Target, a bacterial DUF5615 domain-containing protein: MKLLLDENMNPRFRHYLSAEHDVRSVGYMGWLGKVNGELLALARDEFDVLITLDQDMECQQNLTAEDVAVIVLRAGTDDINVLRTLAPQILERLHTIERGNFYSIPPKEQT

Starting design, a 66-residue minibinder: MSYEERIMKNAVDELEDLVEDGDMTEEEAERFIDRYAKAFPDKAEEFKAVMRELYKEFKAAKAARQ

Predicted complex (target, then binder):
């Protein structure tokens, strides 16, 4: 799959996903400083998944079936040593991921 | 850390990473630097000058390890 790392992601995080996937950063693409709606529109035709640390994106954006899937990392930090611990869960989610949906990693609280 | 400081840190880290992982050509580095410079409209030329010097340093360091 083609994975886009949001501009607040540590770009070295690419290494923990790139064995199986094509991973690019927002900075590499020249899409820095876009508001979330603009970023999603740019990503729609070139990527399958956006990975972000922005935990508020789900309440700010409505996705259609044509939009990328969005994975929100609930890490609380951009520390690569913390982020890399989430990579296995991301890789597992990618097997079942569907465009136009939000996913949280780790999952949000259960009732 | 400010937005510009974070983006600068990310740009440096990603450039180093790309030089290490693939034999990033000077042309590829220039395109990468130009795209990142969009985040620094008021000081794009200063940013580019710093990044070009870092590219040379990263390339030299990689060559010295081989």
């Amino acid at each position: 799959m083609k994975l886009l790392l949001d501009e607040n992601m540590n770009p070295r995080f690419r290494h923990y996903l790139s064995a199986e996937h094509d991973v690019r950063s927002v900075g590499y693409m020249g899409w820095l400083g876009k508001v979330n709606g603009e970023l999603l529109a740019l990503a729609r035709d070139e990527f399958d998944v956006l990975i972000t640390l922005d935990q508020d994106m789900e309440c700010q954006q409505n996705l259609t079936a044509e939009d990328v899937a969005v994975i929100v990392l609930r890490a609380g930090t951009d520390d690569i040593n913390v982020l890399r611990t989430l990579a296995p869960q991301i890789l597992e989610r990618l097997h079942t991921i569907e465009r136009g949906n939000f996913y949280s990693i780790p999952p949000k609280e259960q009732t | 850390m400010s937005y510009e400081e974070r983006i600068m840190k990310n740009a440096v880290d990603e450039l180093e990473d790309l030089v290490e992982d693939g034999d990033m050509t000077e042309e590829e580095a220039e395109r990468f630097i130009d795209r990142y410079a969009k985040a620094f409209p008021d000081k794009a030329e200063e940013f580019k000058a710093v990044m070009r010097e870092l590219y040379k340093e990263f390339k030299a360091a990689k060559a010295a390890r081989q």

All structures and outcomes here were computed with a prediction model rather than measured, and real binding may differ.

## Candidate 1: positions 6, 14 and 21

Consider R6K, E14K and D21S in the binder's first helix, which together were predicted to weaken binding greatly. In the parent, the best design so far, R6 and D21 formed salt bridges with target D78 and R14, while E14 lay against target P11 and hydrogen-bonded to S25. The candidate could not be placed reliably on the target. Losing two acids beside an arginine-bearing surface was a plausible cause, though no change was isolated.

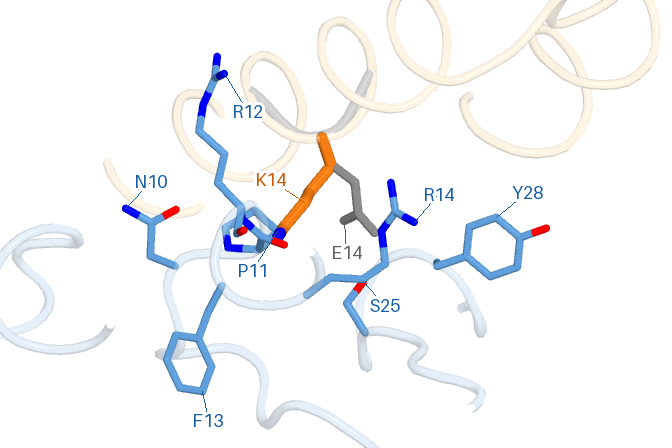
E14K laid onto the parent's pose near target P11, R14 and S25, with the old side chain gray, the new one orange and target residues blue. Each close-up shows one of several predicted models, with close polar atoms joined by dashes; a bond that most other predictions lack is treated as absent in the text.

## Candidate 2: positions 10, 17 and 18

Predicted affinity following N10L, D17H and L18V turned out far lower. Binder N10 had hydrogen-bonded to the backbone of target E7 and touched P11, D17 had engaged target R14 and H15, and L18 had rested on target Y28. No dependable pose emerged. The changes removed a polar amide, a negative charge and some hydrophobic reach all at once, and any of these could have mattered.

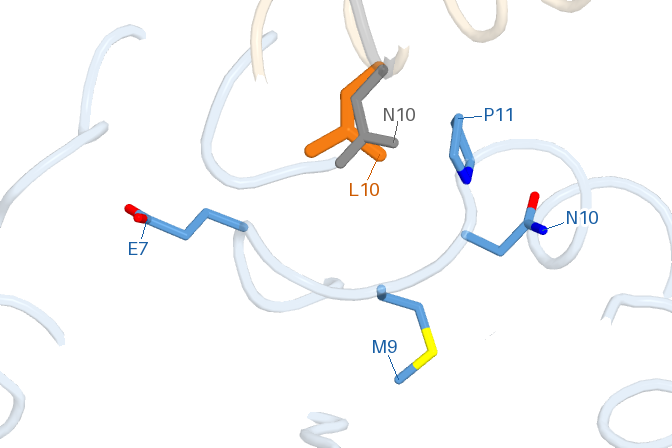
N10L beside target E7, M9, N10 and P11.

## Candidate 3: position 32

Grafting F32M onto the parent left its modelled grip about the same. This residue in the second helix leaned on target Y28 whether it was phenylalanine or methionine, suggesting that a sizeable hydrophobic side chain sufficed without an aromatic ring. The parent kept F32.

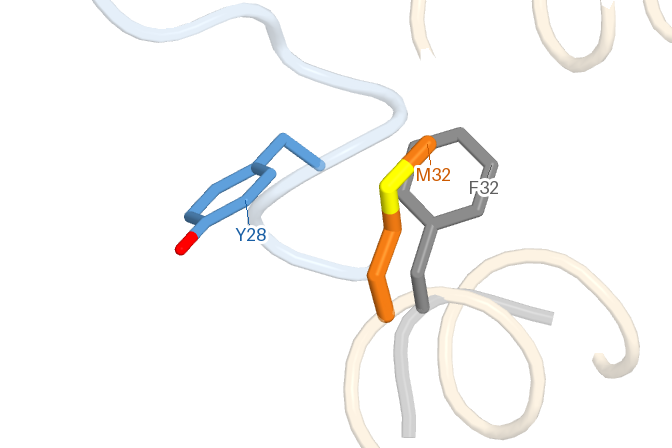
F32M beside target Y28.

## Candidate 4: positions 32, 35 and 39

With F32D, R35M and A39W, the computed interface was far poorer than the parent's. Along the second helix, F32 had touched target Y28, R35 had hydrogen-bonded to the Y28 backbone and lain against Y28 and G30, and A39 had met target L32. The model found no convincing arrangement for the candidate. A charge in a hydrophobic contact, a lost hydrogen bond donor and crowding by tryptophan were all possible reasons.

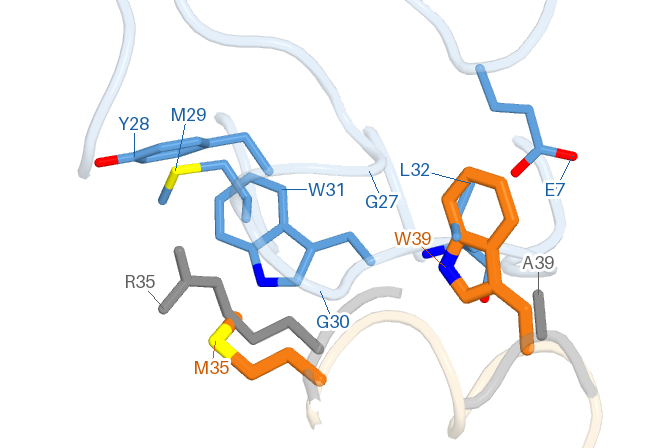
R35M and A39W laid onto the parent's pose near target Y28, G30 and L32.

## Candidate 5: positions 10 and 21

Against the parent, N10W with D21E was predicted to make a better binder. Tryptophan gave up the asparagine's hydrogen bond to the target E7 backbone but spread across target N8, M9, N10 and P11. E21 kept the salt bridge to target R14. Elsewhere, binder D13 gained a backbone hydrogen bond with target R12, while Y3 and R35 lost packing against target E7 and Y28, respectively.

The broad ring covering a loop was an appealing explanation, but the longer acid may also have helped. Both changes were carried forward.

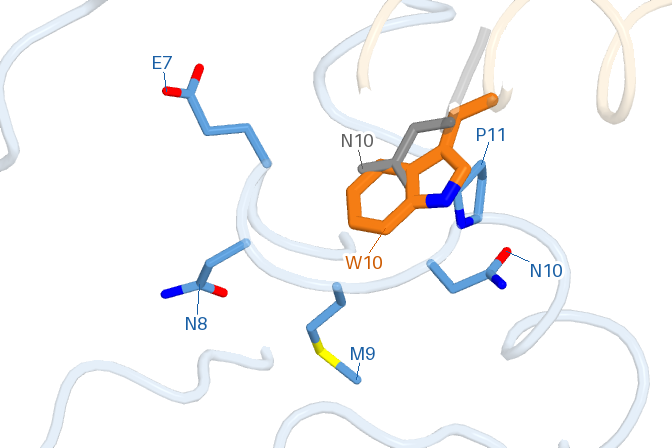
N10W beside target N8, M9, N10 and P11.

## Candidate 6: positions 13, 14 and 38

Per the model, D13R, E14D and K38F severely impaired recognition of the target. D13 had held target R12 through packing, a salt bridge and a backbone hydrogen bond. E14 had reached target P11 and S25, whereas K38 only grazed G30. The candidate's position was too uncertain to give new contacts. Arginine may have repelled R12, and aspartate may have fallen short of S25.

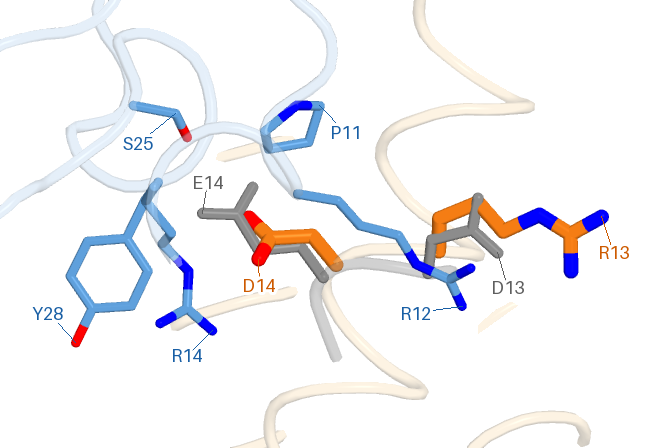
E14D and D13R near target P11, R12, R14 and S25.

## Candidate 7: position 13

Consider D13E, which improved predicted binding. Glutamate still lay against target R12, but the aspartate's salt bridge and backbone hydrogen bond were gone, so the contacts did not explain the gain. The longer side chain may have fitted better, and glutamate generally favors a helix more than aspartate does. E13 became part of the parent.

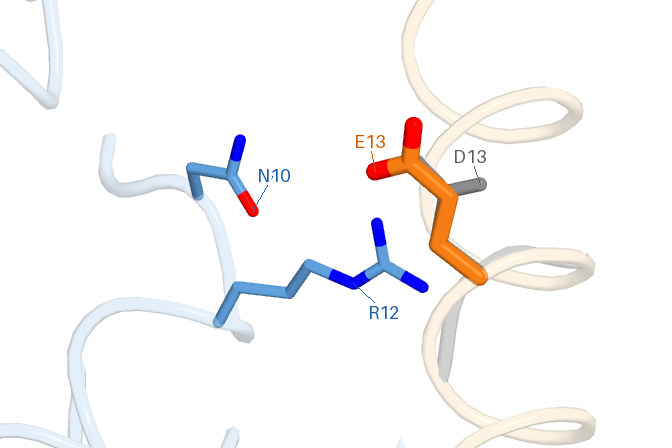
D13E beside target N10 and R12.

## Candidate 8: positions 13 and 21

Affinity following E13Y and E21M was computed to be much lower. Tyrosine touched target N10 as well as R12, while methionine exchanged the salt bridge with target R14 for contact with H15. Binder Y3 regained packing on target E7, and W10 gained a hydrogen bond to the target M9 backbone but lost touch with N8. The new contacts apparently did not make up for removing two acids or accommodating their replacements.

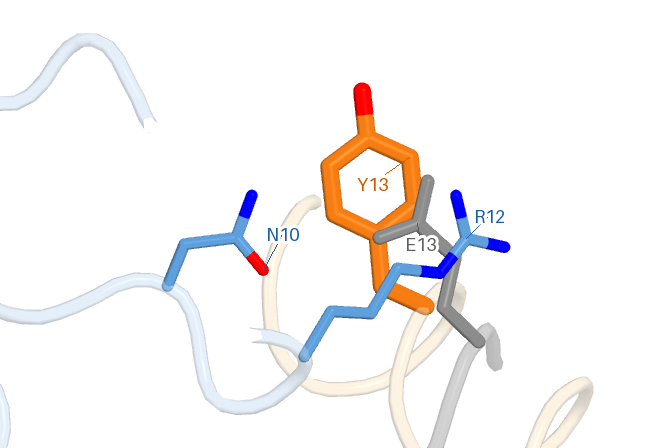
E13Y beside target N10 and R12.

## Candidate 9: positions 12, 24 and 28

Grafting V12G, M24F and E28D onto the parent tightened its predicted grip. The positions lay in the first helix, the connecting loop and the second helix, respectively, and none touched the target consistently before or after. Contacts therefore offered no explanation, though an effect on how the helices sat together was conceivable. All three changes were carried forward.

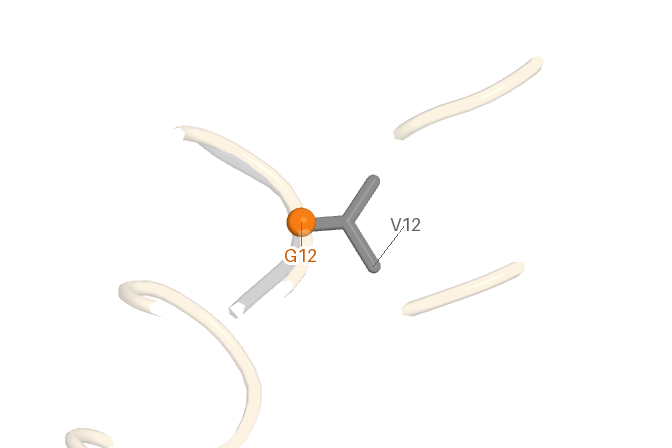
V12G, with no target residue close enough to be drawn.

## Candidate 10: positions 6 and 39

For R6Y with A39R, the modelled interface fell far below the parent's. Binder R6 by now had no lasting target contact, and tyrosine added one with target E7. Position 39 touched target L32 as either alanine or arginine. These contacts gave no clear cause, although a long, charged side chain could have been a poor neighbor for that leucine.

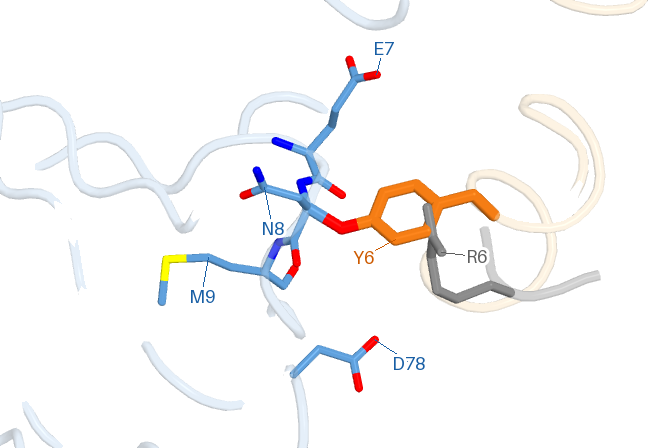
R6Y near target E7, N8 and D78.

## Candidate 11: positions 10, 17 and 41

Compared with the parent, W10F, D17S and P41E were expected to give a much poorer binder. Phenylalanine covered the same target loop residues as tryptophan, and position 41, in a binder loop, stayed clear of the target. D17 in this parent lay against target R12 and H15, with a salt bridge to the first and a hydrogen bond to the second. Serine merely brushed H15.

New hydrogen bonds from binder R6 to target N8 and binder E13 to target N10 did not compensate. Losing D17 was the most visible damage, but the smaller ring or the missing proline could have contributed.

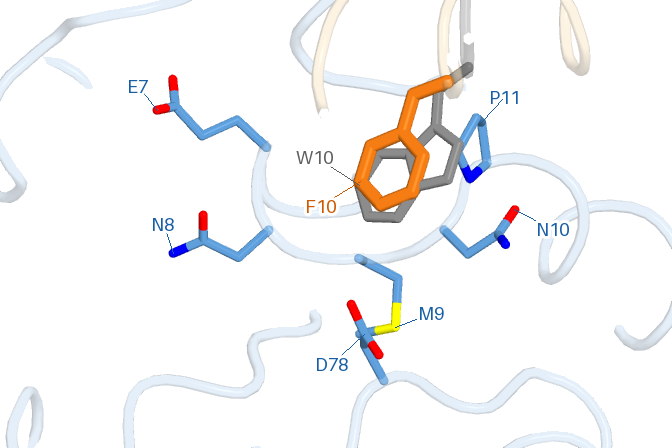
W10F beside target N8, M9, N10 and P11.

## Candidate 12: positions 16, 21 and 38

According to the model, E16R, E21R and K38V sharply reduced recognition. E16 and E21 had formed salt bridges with target R12 and R14. Now R16 put a positive charge close to R12, R21 made no stable contact, and D17 lost its packing against R12. V38 only skimmed target G30 and L32. Reversing two charges opposite the target's arginines was the likeliest cause.

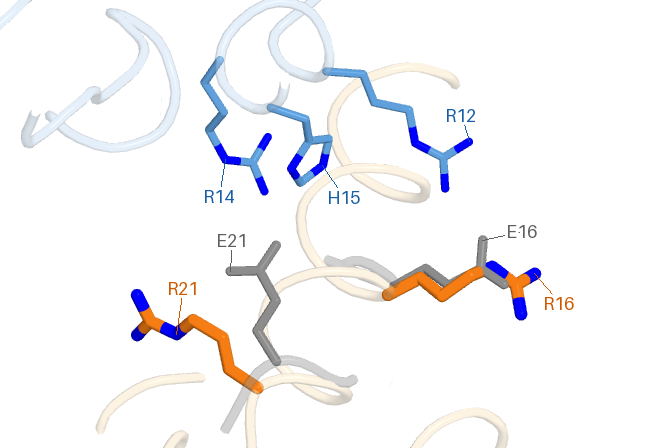
E16R and E21R near target R12, R14 and H15.

## Candidate 13: position 18

Consider L18N, which worsened predicted binding. Leucine had sat against target Y28, whereas asparagine made only glancing contact with Y28 and R14. Since this change came alone, it gave direct evidence for the value of L18, probably because a small polar amide could not replace a hydrophobic surface against the tyrosine ring.

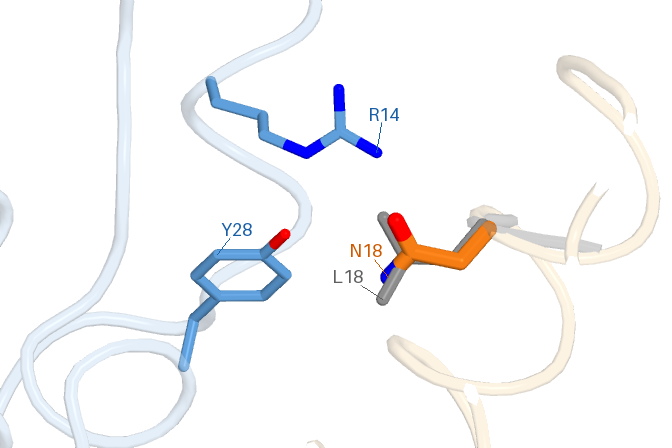
L18N near target R14 and Y28.

## Candidate 14: positions 17 and 18

Expected affinity following D17E and L18V dropped steeply. Glutamate preserved the aspartate's interactions with target R12 and H15, but valine, like asparagine before it, scarcely reached target Y28 and R14. This suggested that position 18 needed length as well as hydrophobicity. Valine is also less suited to helices, and a cost from the longer acid could not be excluded.

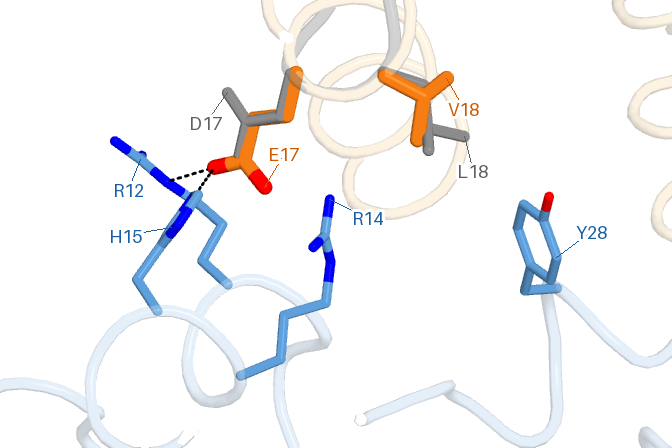
D17E and L18V near target R12, R14, H15 and Y28.

## Candidate 15: position 13

Grafting E13M onto the parent left its computed hold essentially unchanged. Methionine lay along target R12 as glutamate had. A negative charge thus seemed dispensable here, and the earlier gain over aspartate may have reflected a longer, flexible side chain. The parent kept E13.

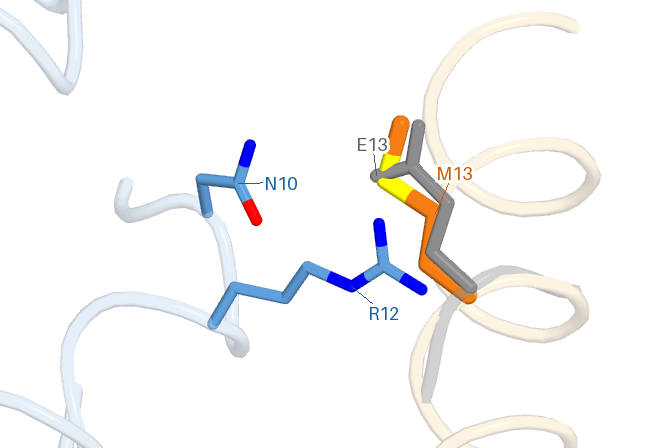
E13M beside target N10 and R12.

## Candidate 16: position 7

With I7F, the predicted interface was much worse than the parent's. Isoleucine in the first helix had touched target L32, and phenylalanine kept that contact while adding target E7. The contacts alone did not account for the loss, though the rigid ring may have been too bulky for the space.

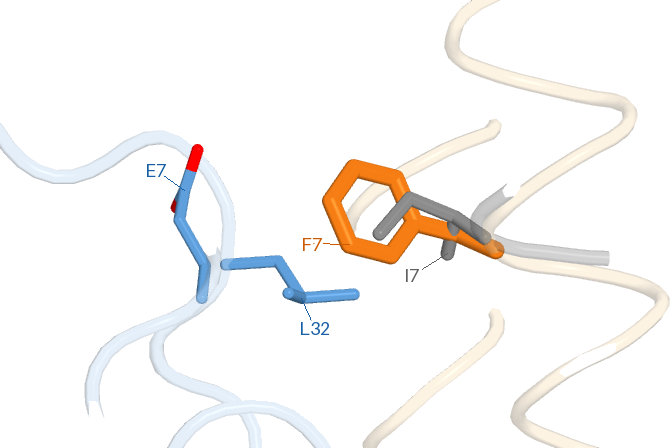
I7F beside target E7 and L32.

## Candidate 17: position 13

Against the parent, E13Y was predicted to leave a poorer binder. Tyrosine touched target R12, as glutamate and methionine had, so its shape was a more likely problem than its lack of charge. The loss was smaller than with E13Y and E21M together, hinting that E21M had carried its own cost, although the parents differed.

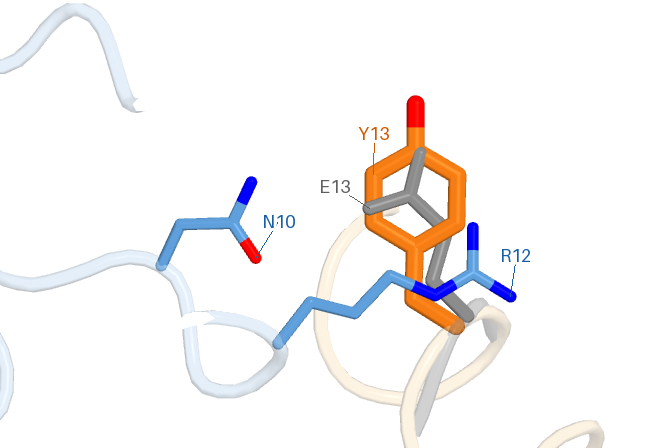
E13Y near target N10 and R12.

## The resulting design

The best design overall was candidate 9, carrying N10W, V12G, D13E, D21E, M24F and E28D. It was predicted to bind far better than the starting design, and its interface was modelled with confidence.

Final sequence: MSYEERIMKWAGEELEDLVEEGDFTEEDAERFIDRYAKAFPDKAEEFKAVMRELYKEFKAAKAARQ

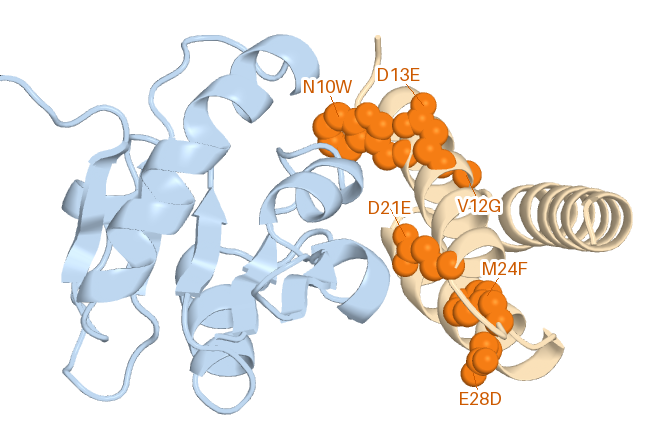
The whole final complex, with the target pale blue, the binder pale orange and side chains that differ from the start as orange spheres.

## What the target wanted

The predictions favored an acidic first helix facing the target's R12, R14 and H15. Binder E16 and D17 paired with R12, D17 also hydrogen-bonded to H15, and E21 paired with R14. Nearby, E14 reached target P11 and S25. Every candidate that removed one of these acids fared much worse, though always alongside other changes. Position 13 did best with a long, flexible side chain, glutamate or methionine, and less well with aspartate or tyrosine.

Hydrophobic contacts were favored when their size fitted the site. Binder W10, introduced together with E21, covered the target stretch from N8 to P11. Target Y28 was best met by leucine at binder position 18 and either phenylalanine or methionine at 32. Binder I7, Y36 and A39 gathered around target L32, while R35 hydrogen-bonded to the target Y28 backbone and Y3 to target E7. The trio of G12, F24 and D28 helped for reasons the contacts did not reveal.

The predictions argued against positive charges opposite the target's arginines, short or polar side chains at position 18, and bulky rings at positions 7 and 13. They also cautioned against judging a change by added contacts alone, since several candidates touched new target residues and were still expected to bind worse.